# Designing a nanobody against a DUF5659 protein

The target is a DUF5659 domain-containing protein from Thermodesulfobacteriota.

Target sequence: MEPQWLYTQLSIVAERLGIALLETNLKHEKPPVKSGICKIGRRYIVITDRQDPIEKRIDLLASCLKLHDLNHVYLLPKIRDFLDRQ

Starting nanobody, numbered sequentially along the chain: QVQLQESGGGLVQAGGSLRLSCAASGNISSFNVVGWYRQAPGKERELVASIFLGILPVYADSVKGRFTISRDNAKNTVYLQMNSLKPEDTAVYYCAAETLELGAGGFYTLKPDGYWGQGTQVTVSS

The predicted pose of the binder on its target:
């Protein structure tokens, strides 16, 4: 499965769930911020460093998706299989 | 170091509007989360709206569609436009500048040592 395609599909699912995906150069933040997951109010935010390897960004986004109830969400079969194996 | 000063509070009838301002005397771009909290009598302080990493506005569900947070970098000021005000919006509104702390499992929380203004009263009469 092509990594960029997978990242794009996970991003689409995240948007449908109300998860914000923030992509920026985290080394330029003051104070510095590492990639991670934050909850502000009731909204989850996935914080990604644009310079991280795509595989790390995929894993982070997938971790946030798995905090949600996906049983009632339509997922492409390849995407559901990927998330189930995580 | 930053000092925060809120203004724009007051008495307004239900359905009215107010615009709160938070003027900063220091560089607020060094903070990860800048925004507004409120506290009504007998209730815990709650997040109203914030700008996350200077990019992403985040709102409490109770104010979505009615309140808008914005920032003017030239004036080093953060605004809260409050429309369609309800009596339930009555509270002291505080401006805050906060940073993130990385916890277990890659999960961030807001550090407790943020900077806070002294608050501005908003009272919405029916």
């Amino acid at each position: 499965m092509e990594p960029q395609w997978l990242y794009t599909q996970l991003s689409i699912v995240a948007e449908r769930l109300g998860i914000a995906l923030l992509e920026t150069n985290l080394k330029h933040e003051k104070p510095p911020v590492k990639s991670g997951i934050c909850k502000i109010g009731r909204r989850y935010i996935v914080i990604t460093d644009r310079q991280d390897p795509i595989e790390k960004r995929i894993d982070l986004l997938a971790s946030c998706l798995k905090l949600h109830d996906l049983n009632h969400v339509y997922l492409l079969p390849k995407i559901r299989d990927f998330l189930d194996r995580q | 170091q930053v000092q925060l000063q809120e203004s724009g509070g007051g008495l307004v009838q239900a359905g009215g509007s107010l615009r709160l301002s938070c003027a900063a005397s220091g560089n607020i771009s060094s903070f990860n989360v800048v925004g507004w909290y409120r506290q009504a009598p007998g209730k815990e302080r709650e997040l109203v709206a914030s700008i996350f990493l200077g990019i992403l506005p985040v709102y409490a569900d109770s104010v979505k569609g009615r309140f808008t947070i914005s920032r003017d970098n030239a004036k080093n000021t953060v605004y809260l436009q409050m429309n369609s005000l309800k009596p339930e919006d009555t509270a002291v509104y505080y401006c805050a500048a906060e940073t993130l702390e990385l916890g277990a499992g890659g999960f961030y929380t807001l550090k407790p040592d943020g900077y806070w203004g002294q608050g501005t009263q908003v009272t919405v009469s029916s």

Every structure and binding outcome here is a computational prediction, not a measurement.

1. Would Gly106→Arg with Tyr108→Phe, both in the binder's CDR3, make predicted binding worse or better? Neither, so the starting design remains the baseline. Both positions keep their backbone hydrogen bonds to the target's Ile37. Arg106 adds a salt bridge to the target's Asp59, while Phe108 still lies against Val33, Cys38 and Ile47 but, lacking the hydroxyl, loses the bond to the Lys34 backbone. Gain and loss may cancel, or both may matter little.

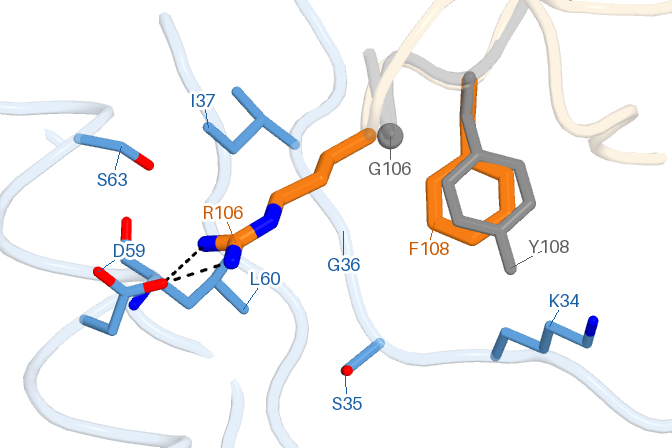
Gly106→Arg and Tyr108→Phe near the target's Lys34, Ile37 and Asp59, with old side chains in gray, new ones in orange and target residues in blue. Each close-up shows one of several predicted models, with close polar atoms joined by dashes; the description keeps to bonds found in a majority of the models.

2. We need a binder at least as good as the baseline. Does Leu100→Gly in CDR3 clear that bar? No, it is predicted to fall short. Leucine only grazes the target's Cys38, yet without it the binder's Phe52 and Leu53 lose the target's Leu22, and Tyr108 loses Ile47. Leu100 may support its neighbours, or glycine may make the loop too flexible.

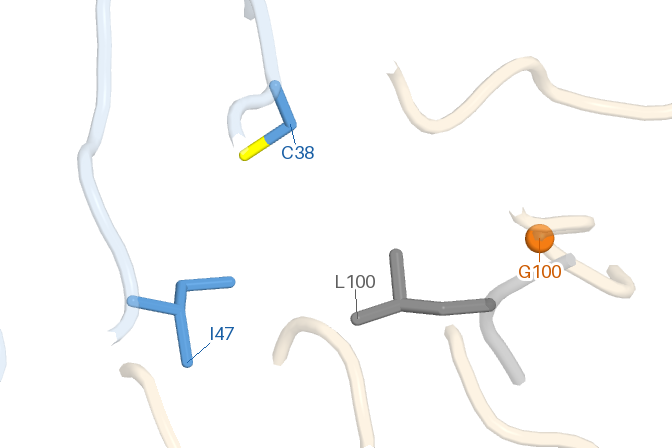
Leu100→Gly beside the target's Cys38 and Ile47.

3. Is Asn32→His in CDR1 a neutral change? No, it is predicted to be beneficial, and it becomes the baseline. Asparagine merely brushes the target's Pro31 and Val33, whereas histidine settles against Pro31. A flat ring makes a good partner for proline, which plausibly explains the gain even though the binder's Phe107 loses contact with the target's Tyr44.

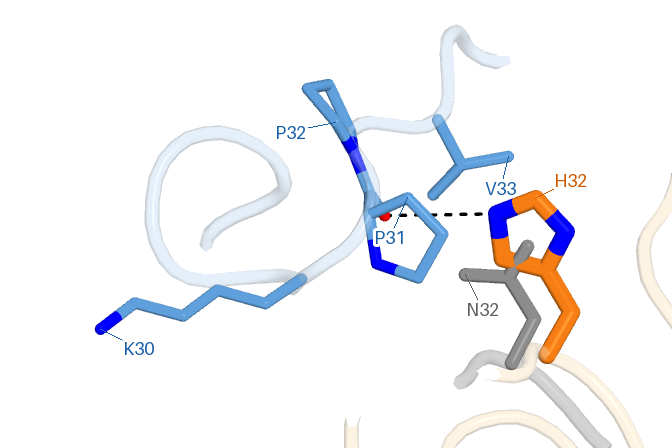
Asn32→His beside the target's Pro31, Pro32 and Val33.

4. Are Ile55→Phe in CDR2 and Gly106→Arg tolerated without loss of affinity? Yes, predicted affinity is about unchanged, and the baseline stays. Phe55 keeps isoleucine's contact with the target's Leu22 and reaches Glu29, though it has no charge to offer that acid. Arg106 now hydrogen-bonds to the target's Ser35 instead of pairing with Asp59, which suggests that it has no settled partner.

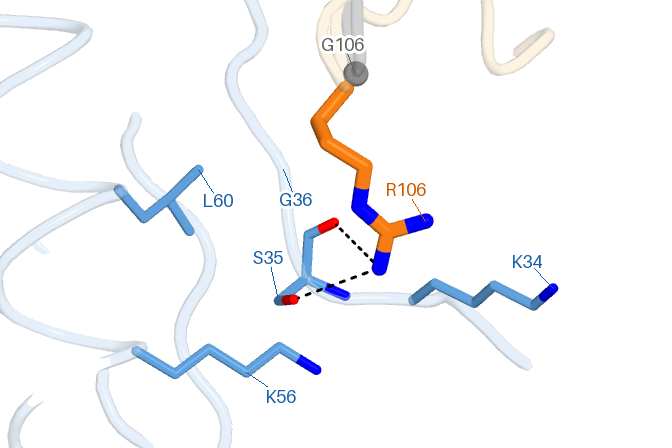
Gly106→Arg near the target's Ser35, Gly36 and Leu60.

5. Does Ile55→Arg with Phe107→Arg in CDR3 weaken or strengthen binding? The pair is predicted to strengthen it, and both are carried forward. Arginine has a long hydrocarbon stem and a positive tip, so Arg55 can keep the contact with the target's Leu22 and add a salt bridge to Glu29. Arg107 rests against the target's Ile37 and Leu67, as phenylalanine did, and the binder's His32 gains a hydrogen bond to the target's Pro32 backbone. The salt bridge is an attractive explanation, but neither replacement is tested alone.

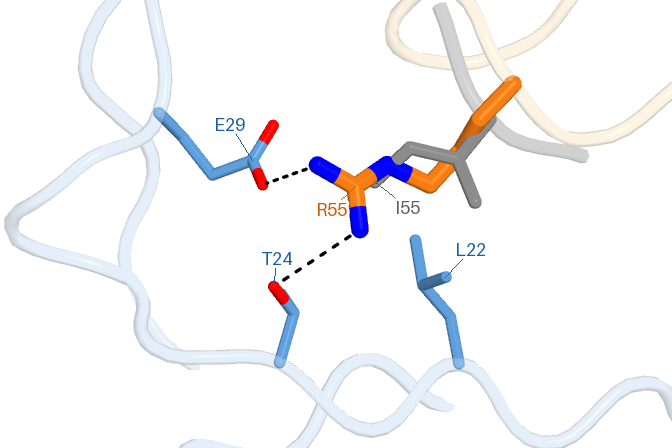
Ile55→Arg beside the target's Leu22, Thr24 and Glu29.

6. Rank Leu100→Phe with Arg107→Ser against the baseline: which binds more strongly? The baseline, by a wide predicted margin. Phe100 keeps the target's Cys38 and extends to Ile40, while the binder's Leu110 loses Ile40, perhaps crowded out. Short, polar Ser107 scarcely reaches the target's Ile37 and gives up Leu67. Either replacement could be responsible.

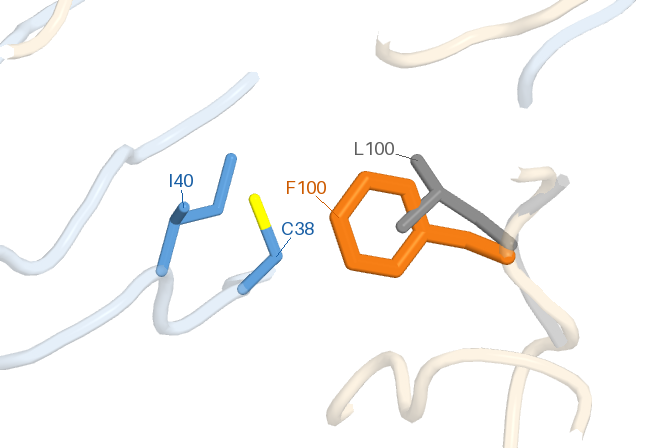
Leu100→Phe beside the target's Cys38 and Ile40.

7. Would Phe31→Asp in CDR1 make this binder worse or better? Worse, in the prediction. Aspartate sits against the target's Pro31 more fully than phenylalanine did, and the binder's Ser30 gains hydrogen bonds to the target's Glu29 and Lys30. But His32 loses its hold on the target's Pro31 and Pro32, and the binder's Leu56 leaves Ile45. The loop seems to rearrange, trading useful contacts for poorer ones.

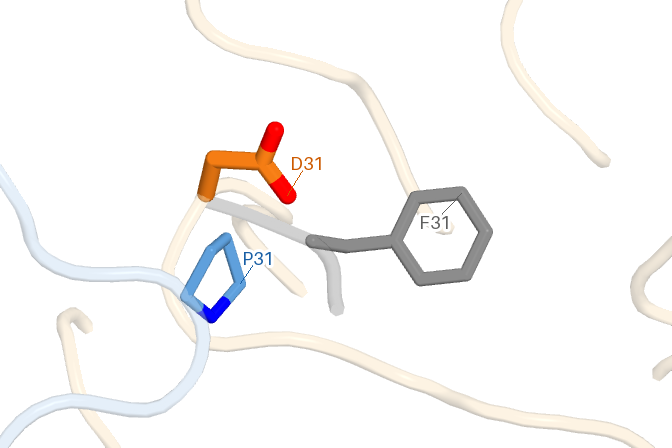
Phe31→Asp near the target's Pro31, with the old binder laid onto the new pose.

8. Does a variant with Arg55→His and Leu56→Ala in CDR2, plus Gly106→Glu, at least match the baseline? No, its predicted binding falls short. His55 stays against the target's Leu22 but trades the Glu29 salt bridge for a hydrogen bond. Ala56 is too short to keep leucine's contact with the target's Ile45. Glu106 retains the backbone bond to Ile37 and touches Leu60. The loss could be electrostatic, hydrophobic or both.

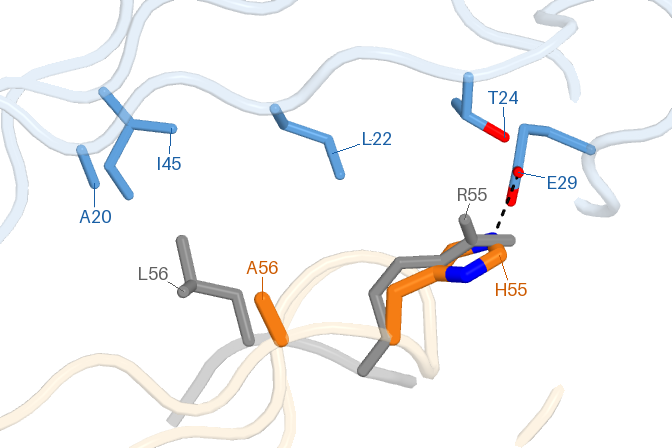
Arg55→His and Leu56→Ala near the target's Leu22, Glu29 and Ile45.

9. Is Val58→Ile in CDR2, with Leu102→Arg and Leu110→Phe in CDR3, neutral for binding? No, the combination is predicted to help, and it becomes the baseline. Ile58 keeps the target's Ile40 and exchanges Arg43 for Ile45, a better match for a nonpolar side chain. Arg102 lies along the target's Lys34, as leucine did, and adds a hydrogen bond to the Ser35 backbone. Phe110 covers Ile40 with a larger surface, while the binder's Arg107 slips off Leu67. The credit belongs to the three replacements together.

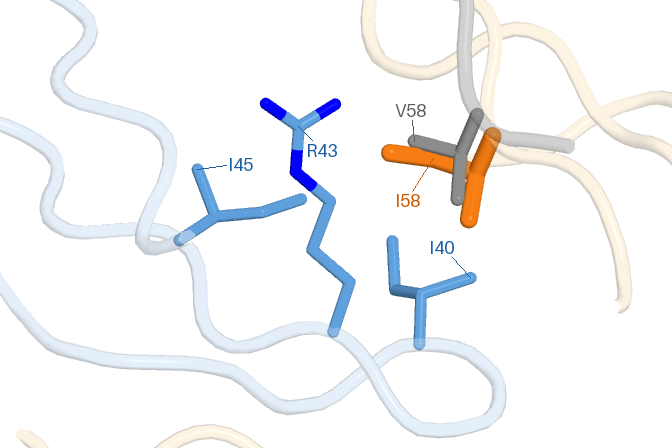
Val58→Ile beside the target's Ile40, Arg43 and Ile45.

10. Can the binder take Ser29→Val in CDR1, Leu53→Glu in CDR2 and Leu100→Gly without losing affinity? No, predicted affinity drops sharply. The variant has no reliable placement on the target, so only the old contacts can guide us. Ser29 just skims the target's Lys30 and Pro31, but Leu53 rests on nonpolar Pro31 and Val33, where a charge would probably be costly. Gly100 is already unfavorable by itself in step 2.

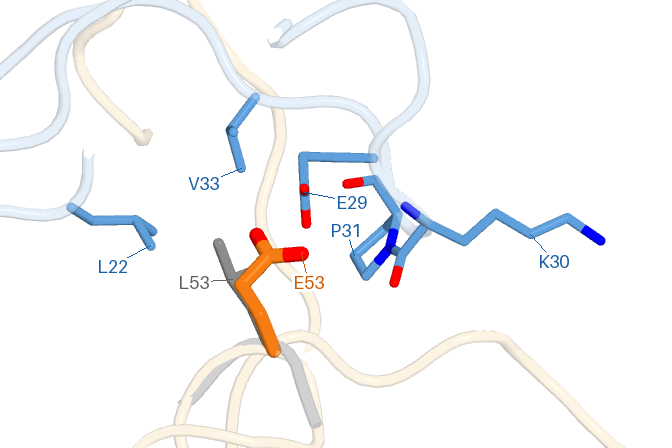
Leu53→Glu near the target's Glu29, Pro31 and Val33, with the variant laid onto the earlier design's pose.

11. Does Ile28→Leu in CDR1 with Gly106→Ser weaken or strengthen binding? Neither; the prediction holds steady, and the baseline stays. Position 28 makes no lasting contact with the target before or after. Ser106 keeps glycine's bond to the target's Ile37, which uses only backbone atoms.

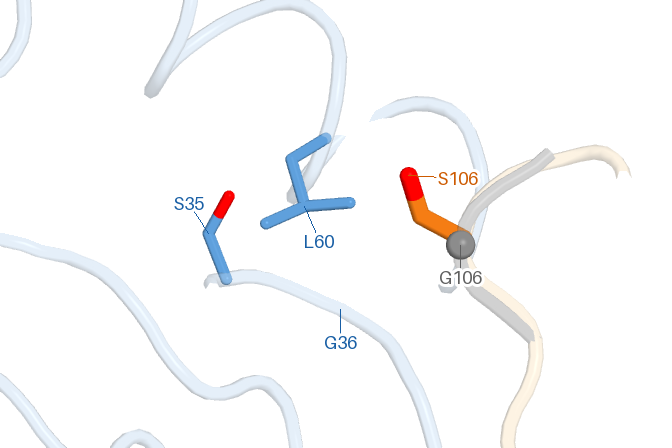
Gly106→Ser near the target's Ser35, Gly36 and Leu60.

12. Which binds more strongly, the baseline or Gly106→Ser alone? They look equivalent in the prediction, so glycine stays. The backbone bond to the target's Ile37 again persists. This implies that the previous step hides no trade-off, and that position 106 does not need glycine's flexibility.

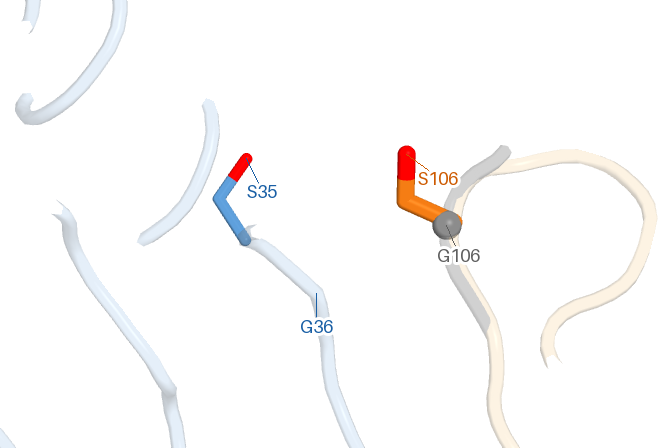
Gly106→Ser beside the target's Ser35 and Gly36.

13. Would Ser29→Thr, Arg55→His and Gly106→Glu together make the binder worse or better? Neither, as modelled, and the baseline stays. Thr29 skims the target's Lys30 and Pro31 as serine did. His55 hydrogen-bonds to Glu29, giving up the salt bridge and the Leu22 contact, and Glu106 again keeps its Ile37 bond and touches Leu60. Since His55 and Glu106 are tolerated here, suspicion for step 8 falls on Leu56→Ala, although the baseline has changed in between.

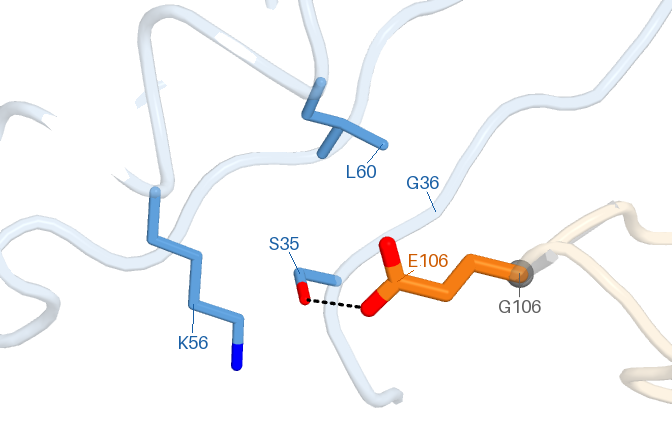
Gly106→Glu near the target's Ser35, Lys56 and Leu60.

14. We want nothing weaker than the baseline. Does Arg102→Gly with Tyr108→Glu qualify? No, it is predicted to fall far short. Gly102 loses the hydrogen bond to the target's Ser35 and hardly meets Lys34. Glu108 gives up all of tyrosine's contacts, including those with Ile37, Cys38 and Ile47, and only brushes Lys39. The binder's Gly106, Arg107 and Phe110 let go as well, so much of CDR3 disengages. Swapping a ring for a charge on this nonpolar surface is the likely main cause, though it is not isolated.

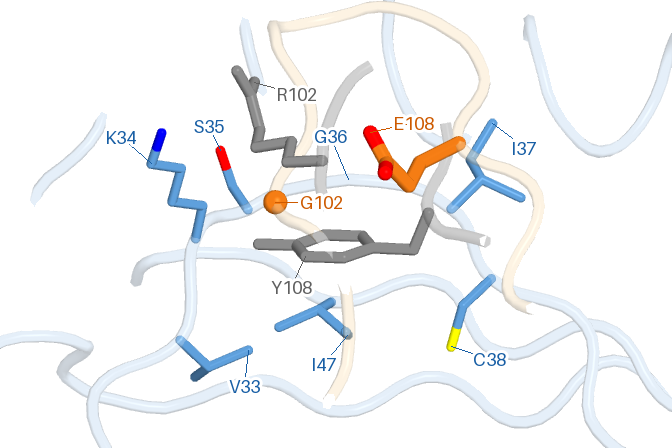
Tyr108→Glu and Arg102→Gly near the target's Lys34, Ile37, Cys38 and Ile47.

15. Is Phe110→Pro neutral as far as binding goes? No, it is predicted to be detrimental. Proline loses phenylalanine's contact with the target's Ile40, and the binder's Phe52 loses Cys38. The binder's Val33 now meets Ile40, apparently without making up the difference. Proline's short reach and rigid backbone may both contribute.

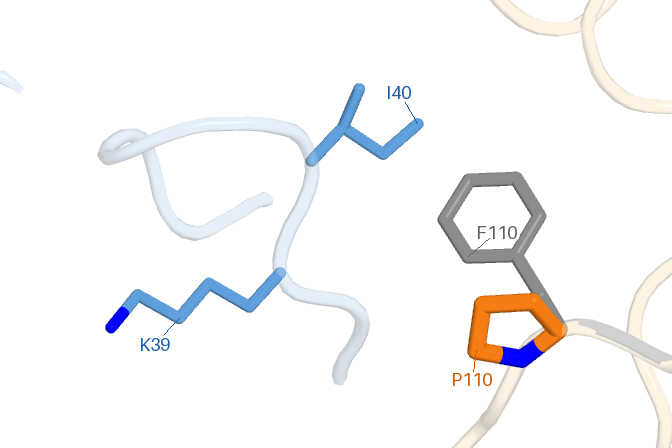
Phe110→Pro beside the target's Lys39 and Ile40.

16. Is Phe52→Leu in CDR2 tolerated without loss of affinity? Yes, predicted affinity is about the same, and the baseline stays. Leucine gives up the target's Cys38 but still meets Leu22, Ile40, Ile45 and Ile47, while the binder's Val33 and Leu53 pick up Ile40 and Leu22. This patch appears to need nonpolar bulk more than an aromatic ring.

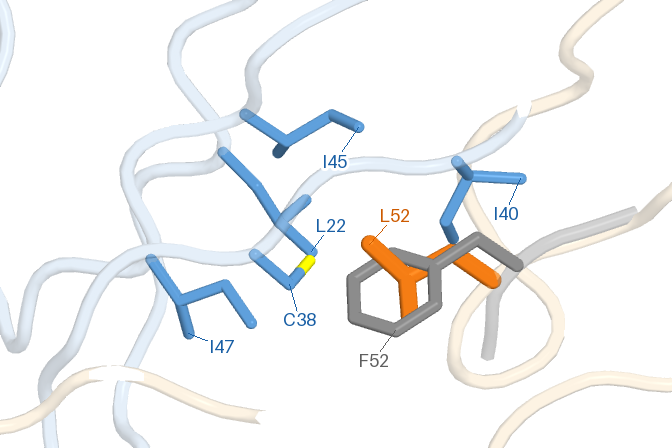
Phe52→Leu among the target's Leu22, Cys38, Ile40, Ile45 and Ile47.

The best design overall comes from step 9 and carries Asn32→His, Ile55→Arg, Val58→Ile, Leu102→Arg, Phe107→Arg and Leu110→Phe. It is predicted to bind far better than the starting nanobody, with a confidently modelled interface.

Final sequence: QVQLQESGGGLVQAGGSLRLSCAASGNISSFHVVGWYRQAPGKERELVASIFLGRLPIYADSVKGRFTISRDNAKNTVYLQMNSLKPEDTAVYYCAAETLERGAGGRYTFKPDGYWGQGTQVTVSS

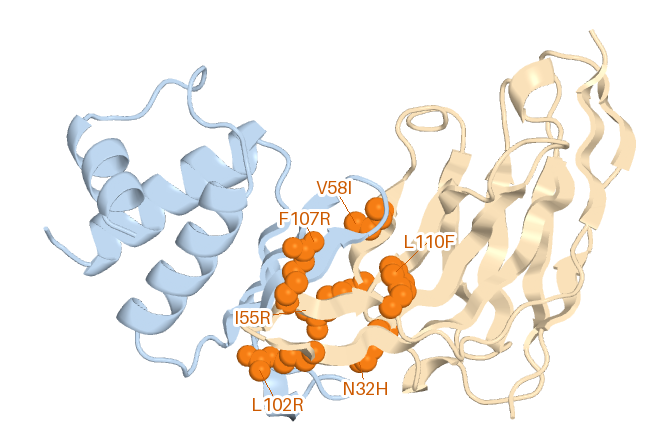
The whole final complex, with the target in pale blue, the binder in pale orange and side chains that differ from the start as orange spheres.

What does this target want from a binder? The predictions favor nonpolar cover for its strand residues Leu22, Cys38, Ile40, Ile45 and Ile47. On the binder, that means phenylalanine or leucine at 52, leucine at 56 and 100, isoleucine at 58 and a large hydrophobic residue at 110. They also favor CDR3 backbone pairing with the target's Ile37, supported by an aromatic ring at 108 and a long side chain at 107. Position 106 contributes through its backbone and accepts varied side chains.

Around this core, the models favor His32 and Leu53 against the target's Pro31, Arg55 or histidine facing its Glu29, and Arg102 reaching its Ser35 backbone. They argue against glycine at binder position 100, aspartate at 31 and proline at 110. Less certainly, since these come with other replacements, they disfavor acids at 53 and 108, phenylalanine at 100, and short side chains at 56, 102 and 107.